# Editing a minibinder against a winged helix-turn-helix domain

The binder covers a surface of helix, strand and loop on a winged helix-turn-helix domain-containing protein from Escherichia. It is a 76-residue minibinder that faces this surface with its first and fourth helices. All structures here are computed, so every effect on binding is a prediction rather than a measurement.

Target sequence: MEKADSLNEIRVDTLKNLIIVKGEPNLLSKNECLLIKYFYERQGVIISRDELIQQCWPGRVVSPTSLPVAIKHIRDILKKAGHNDAIKTHKGEGYSLLPNILEIDFIDTHTESKSGDLKKNRKK

Starting binder: MTPENDDGEDDEELERIIRRLLRELEEFAKRGNNEGLRRIYEEAERLLQRDAVKNNQDYSDQLLDLLDVIEAAIAA

Co-folded model of the target and the binder:
Amino acid sequence: MEKADSLNEIRVDTLKNLIIVKGEPNLLSKNECLLIKYFYERQGVIISRDELIQQCWPGRVVSPTSLPVAIKHIRDILKKAGHNDAIKTHKGEGYSLLPNILEIDFIDTHTESKSGDLKKNRKK
Amino acid sequence: MTPENDDGEDDEELERIIRRLLRELEEFAKRGNNEGLRRIYEEAERLLQRDAVKNNQDYSDQLLDLLDVIEAAIAA
Repeated sequence: MEKADSLNEIRVDTLKNLIIVKGEPNLLSKNECLLIKYFYERQGVIISRDELIQQCWPGRVVSPTSLPVAIKHIRDILKKAGHNDAIKTHKGEGYSLLPNILEIDFIDTHTESKSGDLKKNRKK
Repeated sequence: MTPENDDGEDDEELERIIRRLLRELEEFAKRGNNEGLRRIYEEAERLLQRDAVKNNQDYSDQLLDLLDVIEAAIAA
């Protein structure tokens, strides 16, 4: 109805490790970018802690707080977008991203073919 | 109950407590200190009974998360 749709737009730039909420960039770690992406691809699925660590901290030494700290940071950012309860803790099972809560545009290197960005008028 | 503090100071206190619990979890887990882990588990359980936590799904979820992480650390 109104132009409020732009206020709910979320963009994740995986090259620059940024999540842009209401036009404001927020810095993420590489692991946090992987987390958001993994959750988004599996909306509505309960994902175990072990699976999240395995997928989002590949080849890293992982402390017991690495995952919950990353989840907390992502939750805090999503609250800025108006999504206070998007990521749910399922005691004894893991976490899920509620389906159809978020609409995220991912910006990564594979789509950064520079199409049309340097169409400069270098007319002679 | 005091109407003097309506400013959400509970939120700042809860943020500090949760950060401390995360720090203690990491230290106790590194040492294999299950007694310490059980102590912070019980503290998280008590926090979950506070009205400020019950009325804030974000803090409830963070504390449930701590319970899961602590249980896994003790089981290891």

Each trial edits the working design, the best binder so far, and is compared with it. Residues belong to the binder unless marked as the target's.

## Trial 1

What do D61Y and Q62N, neighbours in helix 4, do?

Prediction: The design is predicted to bind much better, and both edits carry forward. Y61 gives up the aspartate's salt bridge to target R75, keeps the backbone hydrogen bond to target T89, and packs against target R75, D85, I87, K88 and T89. N62 trades a hydrogen bond to target K72 for one to target R75, while D65 gains a salt bridge to that arginine. Broader packing and rearranged polar contacts plausibly both help.

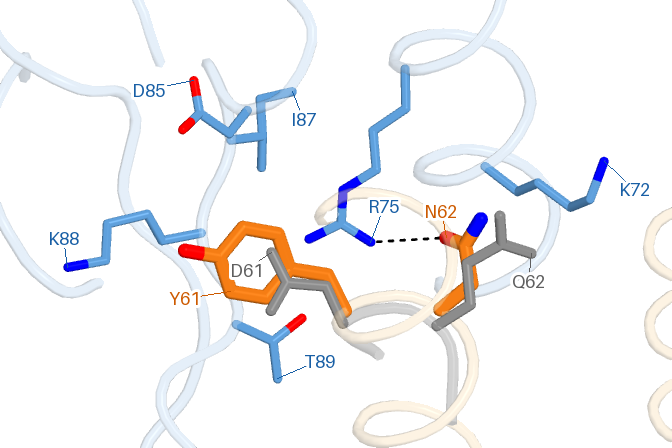
D61Y and Q62N near target K72, R75, K88 and T89, with old side chains gray, new ones orange and target residues blue. Throughout, dashed lines are the polar contacts of just the one model drawn; some don't hold up in repeat predictions, and the text doesn't count them.

## Trial 2

How do I18V in helix 1 and L64F in helix 4 fare?

Prediction: The pair is predicted to be strongly deleterious. V18 still packs on target K72, and F64 on target T89 and K91, as their predecessors do. These unchanged partners leave the loss unexplained.

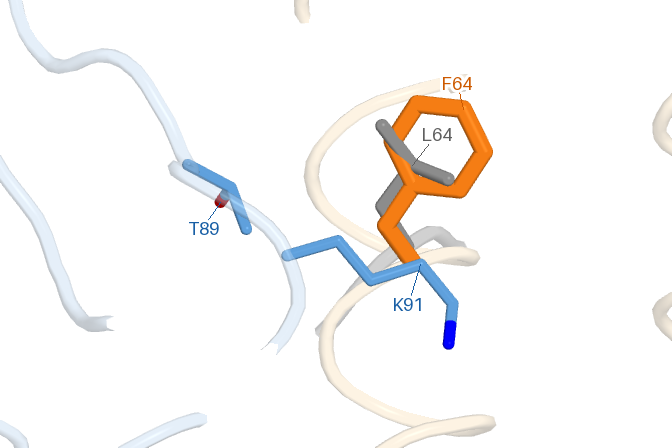
L64F beside target T89 and K91.

## Trial 3

What follows from D68N and E71W in helix 4?

Prediction: The variant is predicted to bind much worse, with no reliable placement on the target. In the working design, D68 and E71 both form salt bridges with target loop residue K91. Removing both negative charges may cost the binder an anchor.

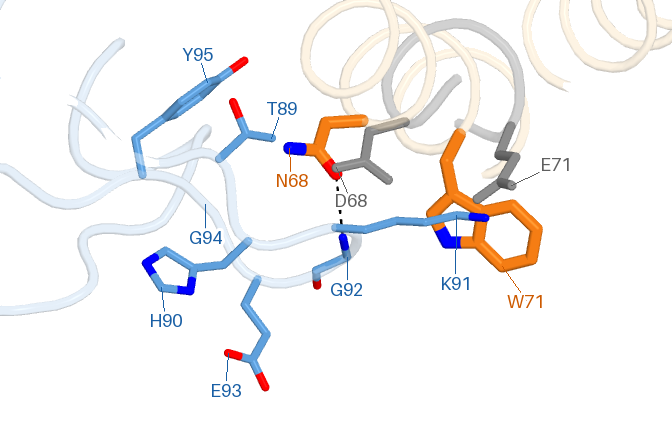
D68N and E71W near target K91 and G92.

## Trial 4

What happens with D65M and D68Y in helix 4?

Prediction: These edits are predicted to be highly deleterious, and the binding geometry becomes uncertain. The original D65 pairs with target R75 and hydrogen-bonds to target T89 and Y95, while D68 engages target K91 and the G92 backbone. Bulkier, uncharged side chains probably cannot sustain this network.

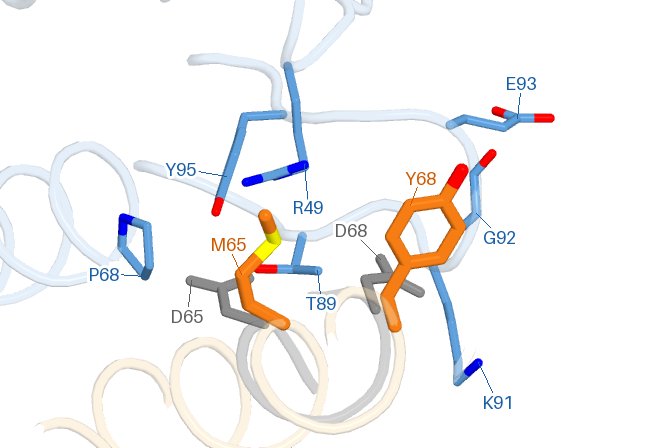
D65M and D68Y, laid onto the earlier design's pose, near target T89, K91 and Y95.

## Trial 5

How does the binder respond to I18D in helix 1 and L67T in helix 4?

Prediction: It is predicted to bind far worse. D18 still touches target K72 but forms no salt bridge, and T67 replaces packing on target K91 with a hydrogen bond. Both lysines may prefer nonpolar contact along their carbon chains at these spots.

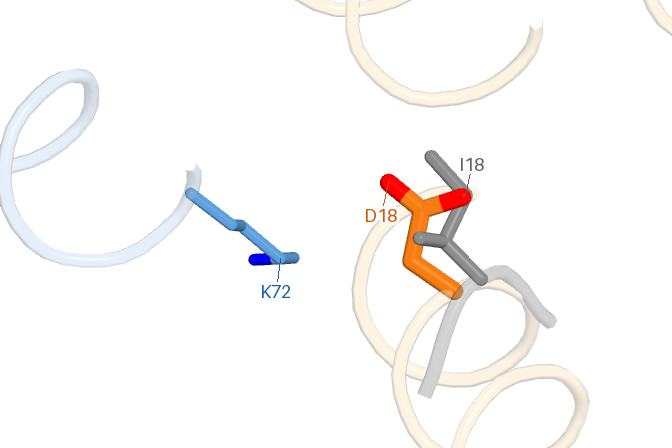
I18D beside target K72.

## Trial 6

What is the effect of L22Y in helix 1 with E71K in helix 4?

Prediction: A strongly deleterious effect is predicted. Y22 keeps the packing on target P68 and V69 and reaches target K72, which loses its contacts with E15 and I18. K71 loses the salt bridge to target K91. Crowding, charge reversal or both could be responsible.

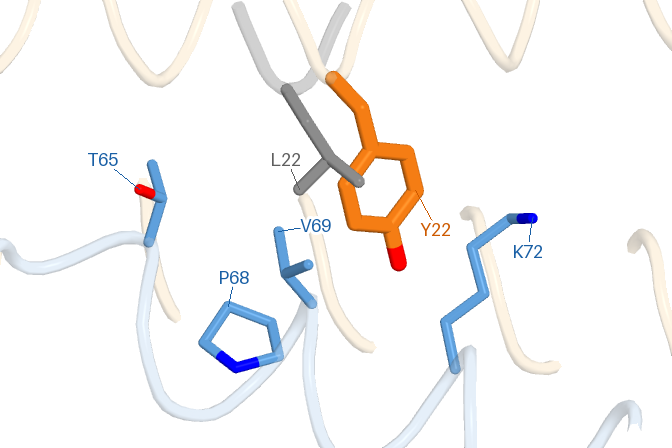
L22Y near target T65, P68, V69 and K72.

## Trial 7

What do N62Y and E71F bring to helix 4?

Prediction: The design is predicted to bind much worse, and its position on the target is doubtful. The rings replace N62, which hydrogen-bonds to target R75, and E71, which pairs with target K91. Losing these polar partners may matter, but the uncertain model cannot show how.

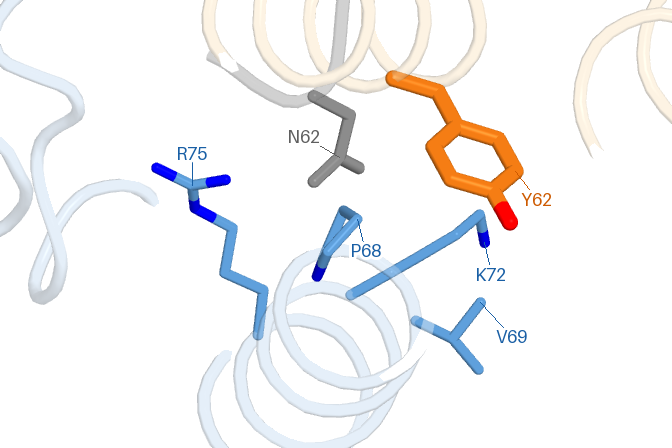
N62Y near target P68, V69, K72 and R75.

## Trial 8

How do E15D in helix 1 and Q57G in helix 4 compare?

Prediction: Together they are predicted to be beneficial, and both join the working design. The shorter D15 keeps the salt bridge to target K72. G57 exchanges packing on target D85 for a backbone hydrogen bond, perhaps because losing the side chain allows a closer approach. R19 also gains a salt bridge to target D76. Neither edit can be credited alone.

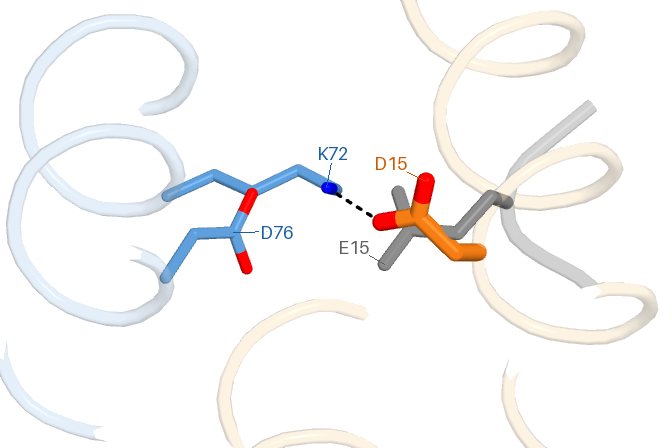
E15D beside target K72 and D76.

## Trial 9

What comes of M1N at the N-terminus and L64Q in helix 4?

Prediction: The variant is predicted to bind far worse. Position 1 has no lasting target contact either way. Unlike leucine, Q64 only grazes target K91; L67 also loses that lysine, and D68 its hydrogen bond to target G92. The polar replacement may loosen the hold on this loop.

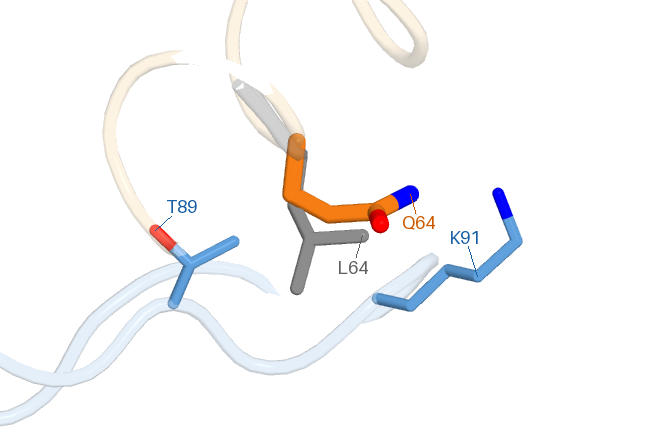
L64Q beside target T89 and K91.

## Trial 10

What happens with E26N in helix 1 and I74L in helix 4?

Prediction: The edits are predicted to be neutral, so the working design stays. N26 packs on target T65 instead of hydrogen-bonding to it, and position 74 makes no stable target contact. R19 loses its salt bridge to target D76, suggesting that neither polar contact is essential.

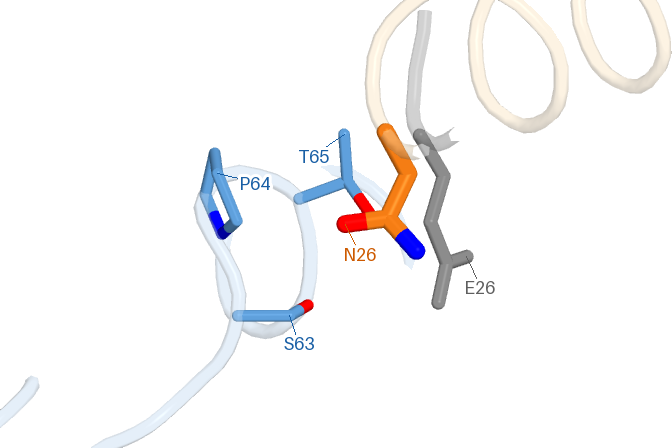
E26N near target S63, P64 and T65.

## Trial 11

What do N34K in helix 2 and N56D in the loop before helix 4 do?

Prediction: The variant is predicted to bind about as well and is not kept. K34 stays off the interface. D56 gains a salt bridge to target K79 but sits near the like-charged target D85, so the effects may cancel. R19 loses target D76, and L64 its packing on target K91.

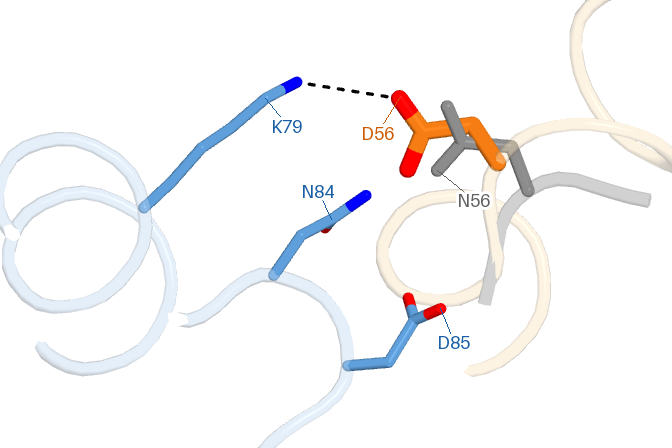
N56D near target K79, N84 and D85.

## Trial 12

How does terminal M1F fare with E71K in helix 4?

Prediction: The design is predicted to bind worse. F1, like methionine, has no steady target contact. K71 and D68 both lose their salt bridges to target K91, and L67 stops packing on it. Reversing a charge beside that lysine is the likelier cause.

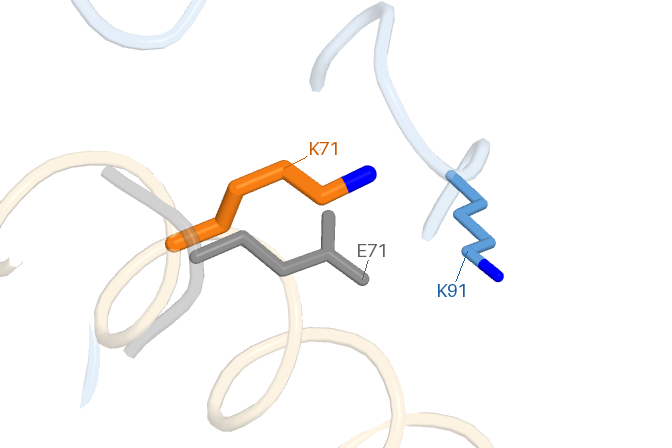
E71K beside target K91.

## Trial 13

What follows from R19Y in helix 1 and D65E in helix 4?

Prediction: The pair is predicted to be strongly deleterious. Y19 packs on target K72 and turns the salt bridge with target D76 into a hydrogen bond. E65 keeps target R75 and Y95 but loses T89, while Y61 and N62 lose packing on target R75 and K72, respectively. Glutamate's extra carbon may upset a close fit.

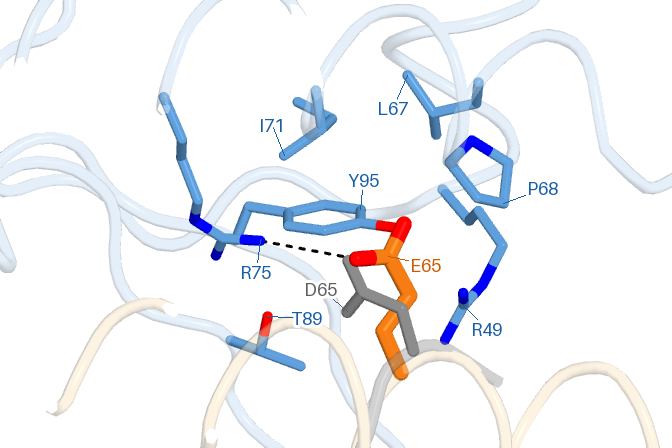
D65E near target P68, R75, T89 and Y95.

## Trial 14

What is the result of A29E in helix 1 and L64K in helix 4?

Prediction: The binder is predicted to bind much worse. E29 packs on target P64, which alanine only brushes. K64 loses leucine's packing on target K91 and hardly reaches target T89. A charge against proline, or one lysine near another, could be unfavorable.

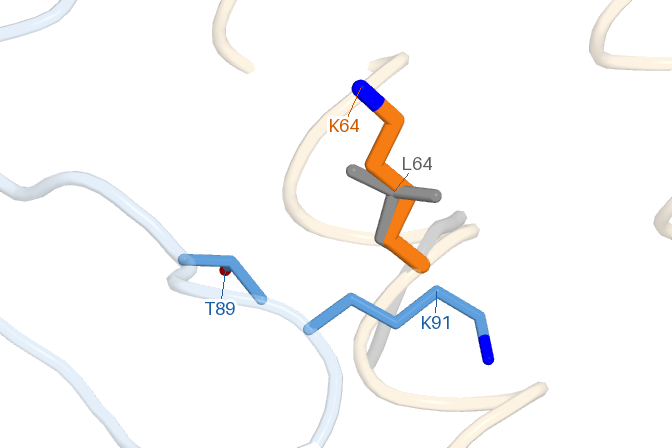
L64K beside target T89 and K91.

## Trial 15

What do L22I and E26P do in helix 1?

Prediction: They are predicted to be deleterious. I22 keeps target V69 but loses target P68, and P26 packs on target T65 without the hydrogen bond. Since N26 tolerates losing that bond, poorer packing or proline's strain on the helix seems more likely.

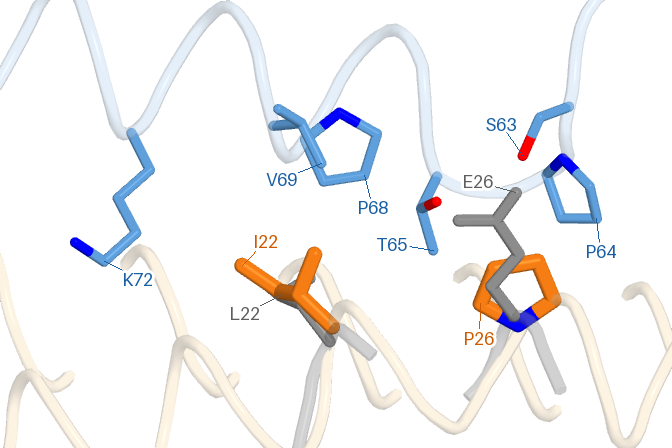
L22I and E26P near target T65, P68 and V69.

## Trial 16

How do adjacent L25W and E26D in helix 1 fare?

Prediction: The variant is predicted to bind far worse. W25 adds target P64 to leucine's contact with target T65, and D26 hydrogen-bonds to target S63 as well as T65. These added contacts do not explain the loss, though tryptophan may be too bulky.

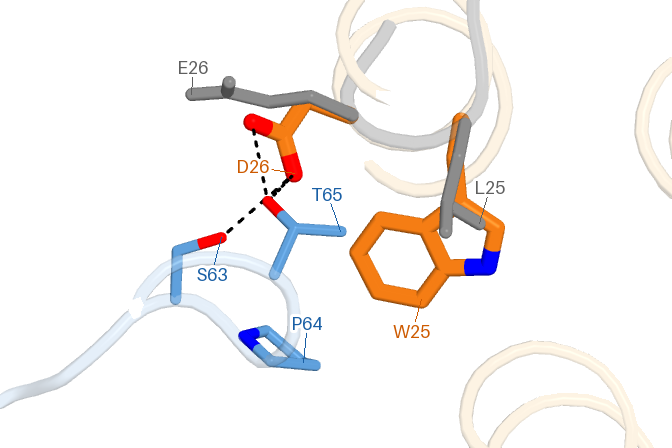
L25W and E26D near target S63, P64 and T65.

## Trial 17

What comes of L22V in helix 1 and D68E in helix 4?

Prediction: The edits are predicted to be highly deleterious. V22 keeps target V69 but exchanges target P68 for T65. E68 retains the hydrogen bond to target G92, yet leaves target K91 to pair with target R49. Keeping the charge may not suffice when the reach changes.

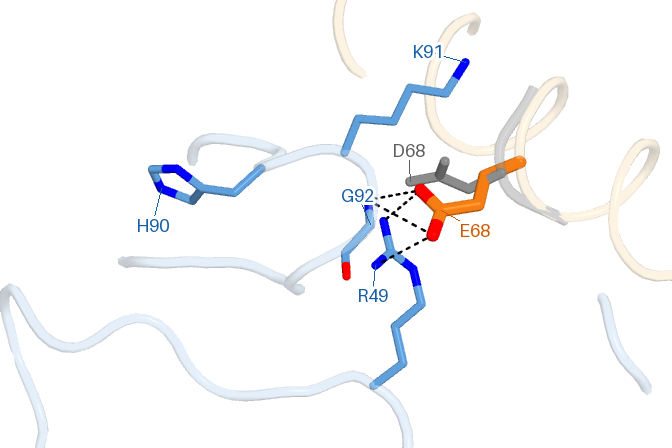
D68E near target R49, K91 and G92.

## What this target wants

The best design comes from trial 8 and carries E15D, Q57G, D61Y and Q62N. It is predicted to bind much better than the start, with a confidently modelled interface.

Final binder: MTPENDDGEDDEELDRIIRRLLRELEEFAKRGNNEGLRRIYEEAERLLQRDAVKNNGDYSYNLLDLLDVIEAAIAA

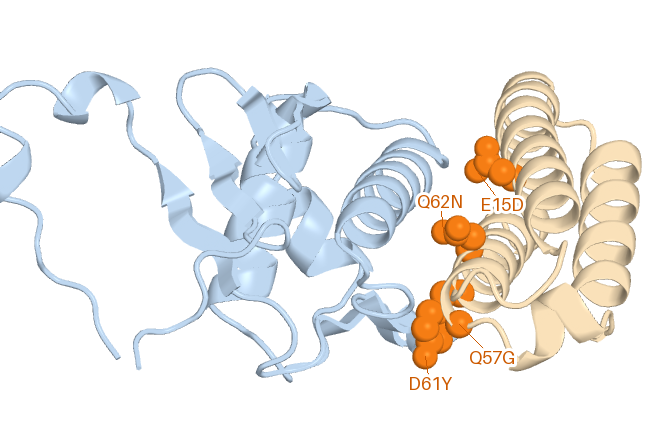
The final complex, with the target pale blue, the binder pale orange and side chains that differ from the start as orange spheres.

Because edits come in pairs, preferences at single positions are inferences. In helix 4, the predictions favor aromatic Y61 against target R75, K88 and T89, with a short amide at 62 and a short acid at 65 engaging target R75. G57 offers its backbone to target D85. Around target K91, they favor leucines at 64 and 67, aspartate at 68 and glutamate at 71.

In helix 1, they favor an acid at 15 and isoleucine at 18 against target K72, and leucines at 22 and 25 against target T65, P68 and V69. Position 26 tolerates asparagine.

The predictions argue against removing, reversing or lengthening the acidic side chains of helix 4 at 65, 68 and 71, placing proline at 26, and swapping the interface leucines for bulkier, beta-branched or polar residues.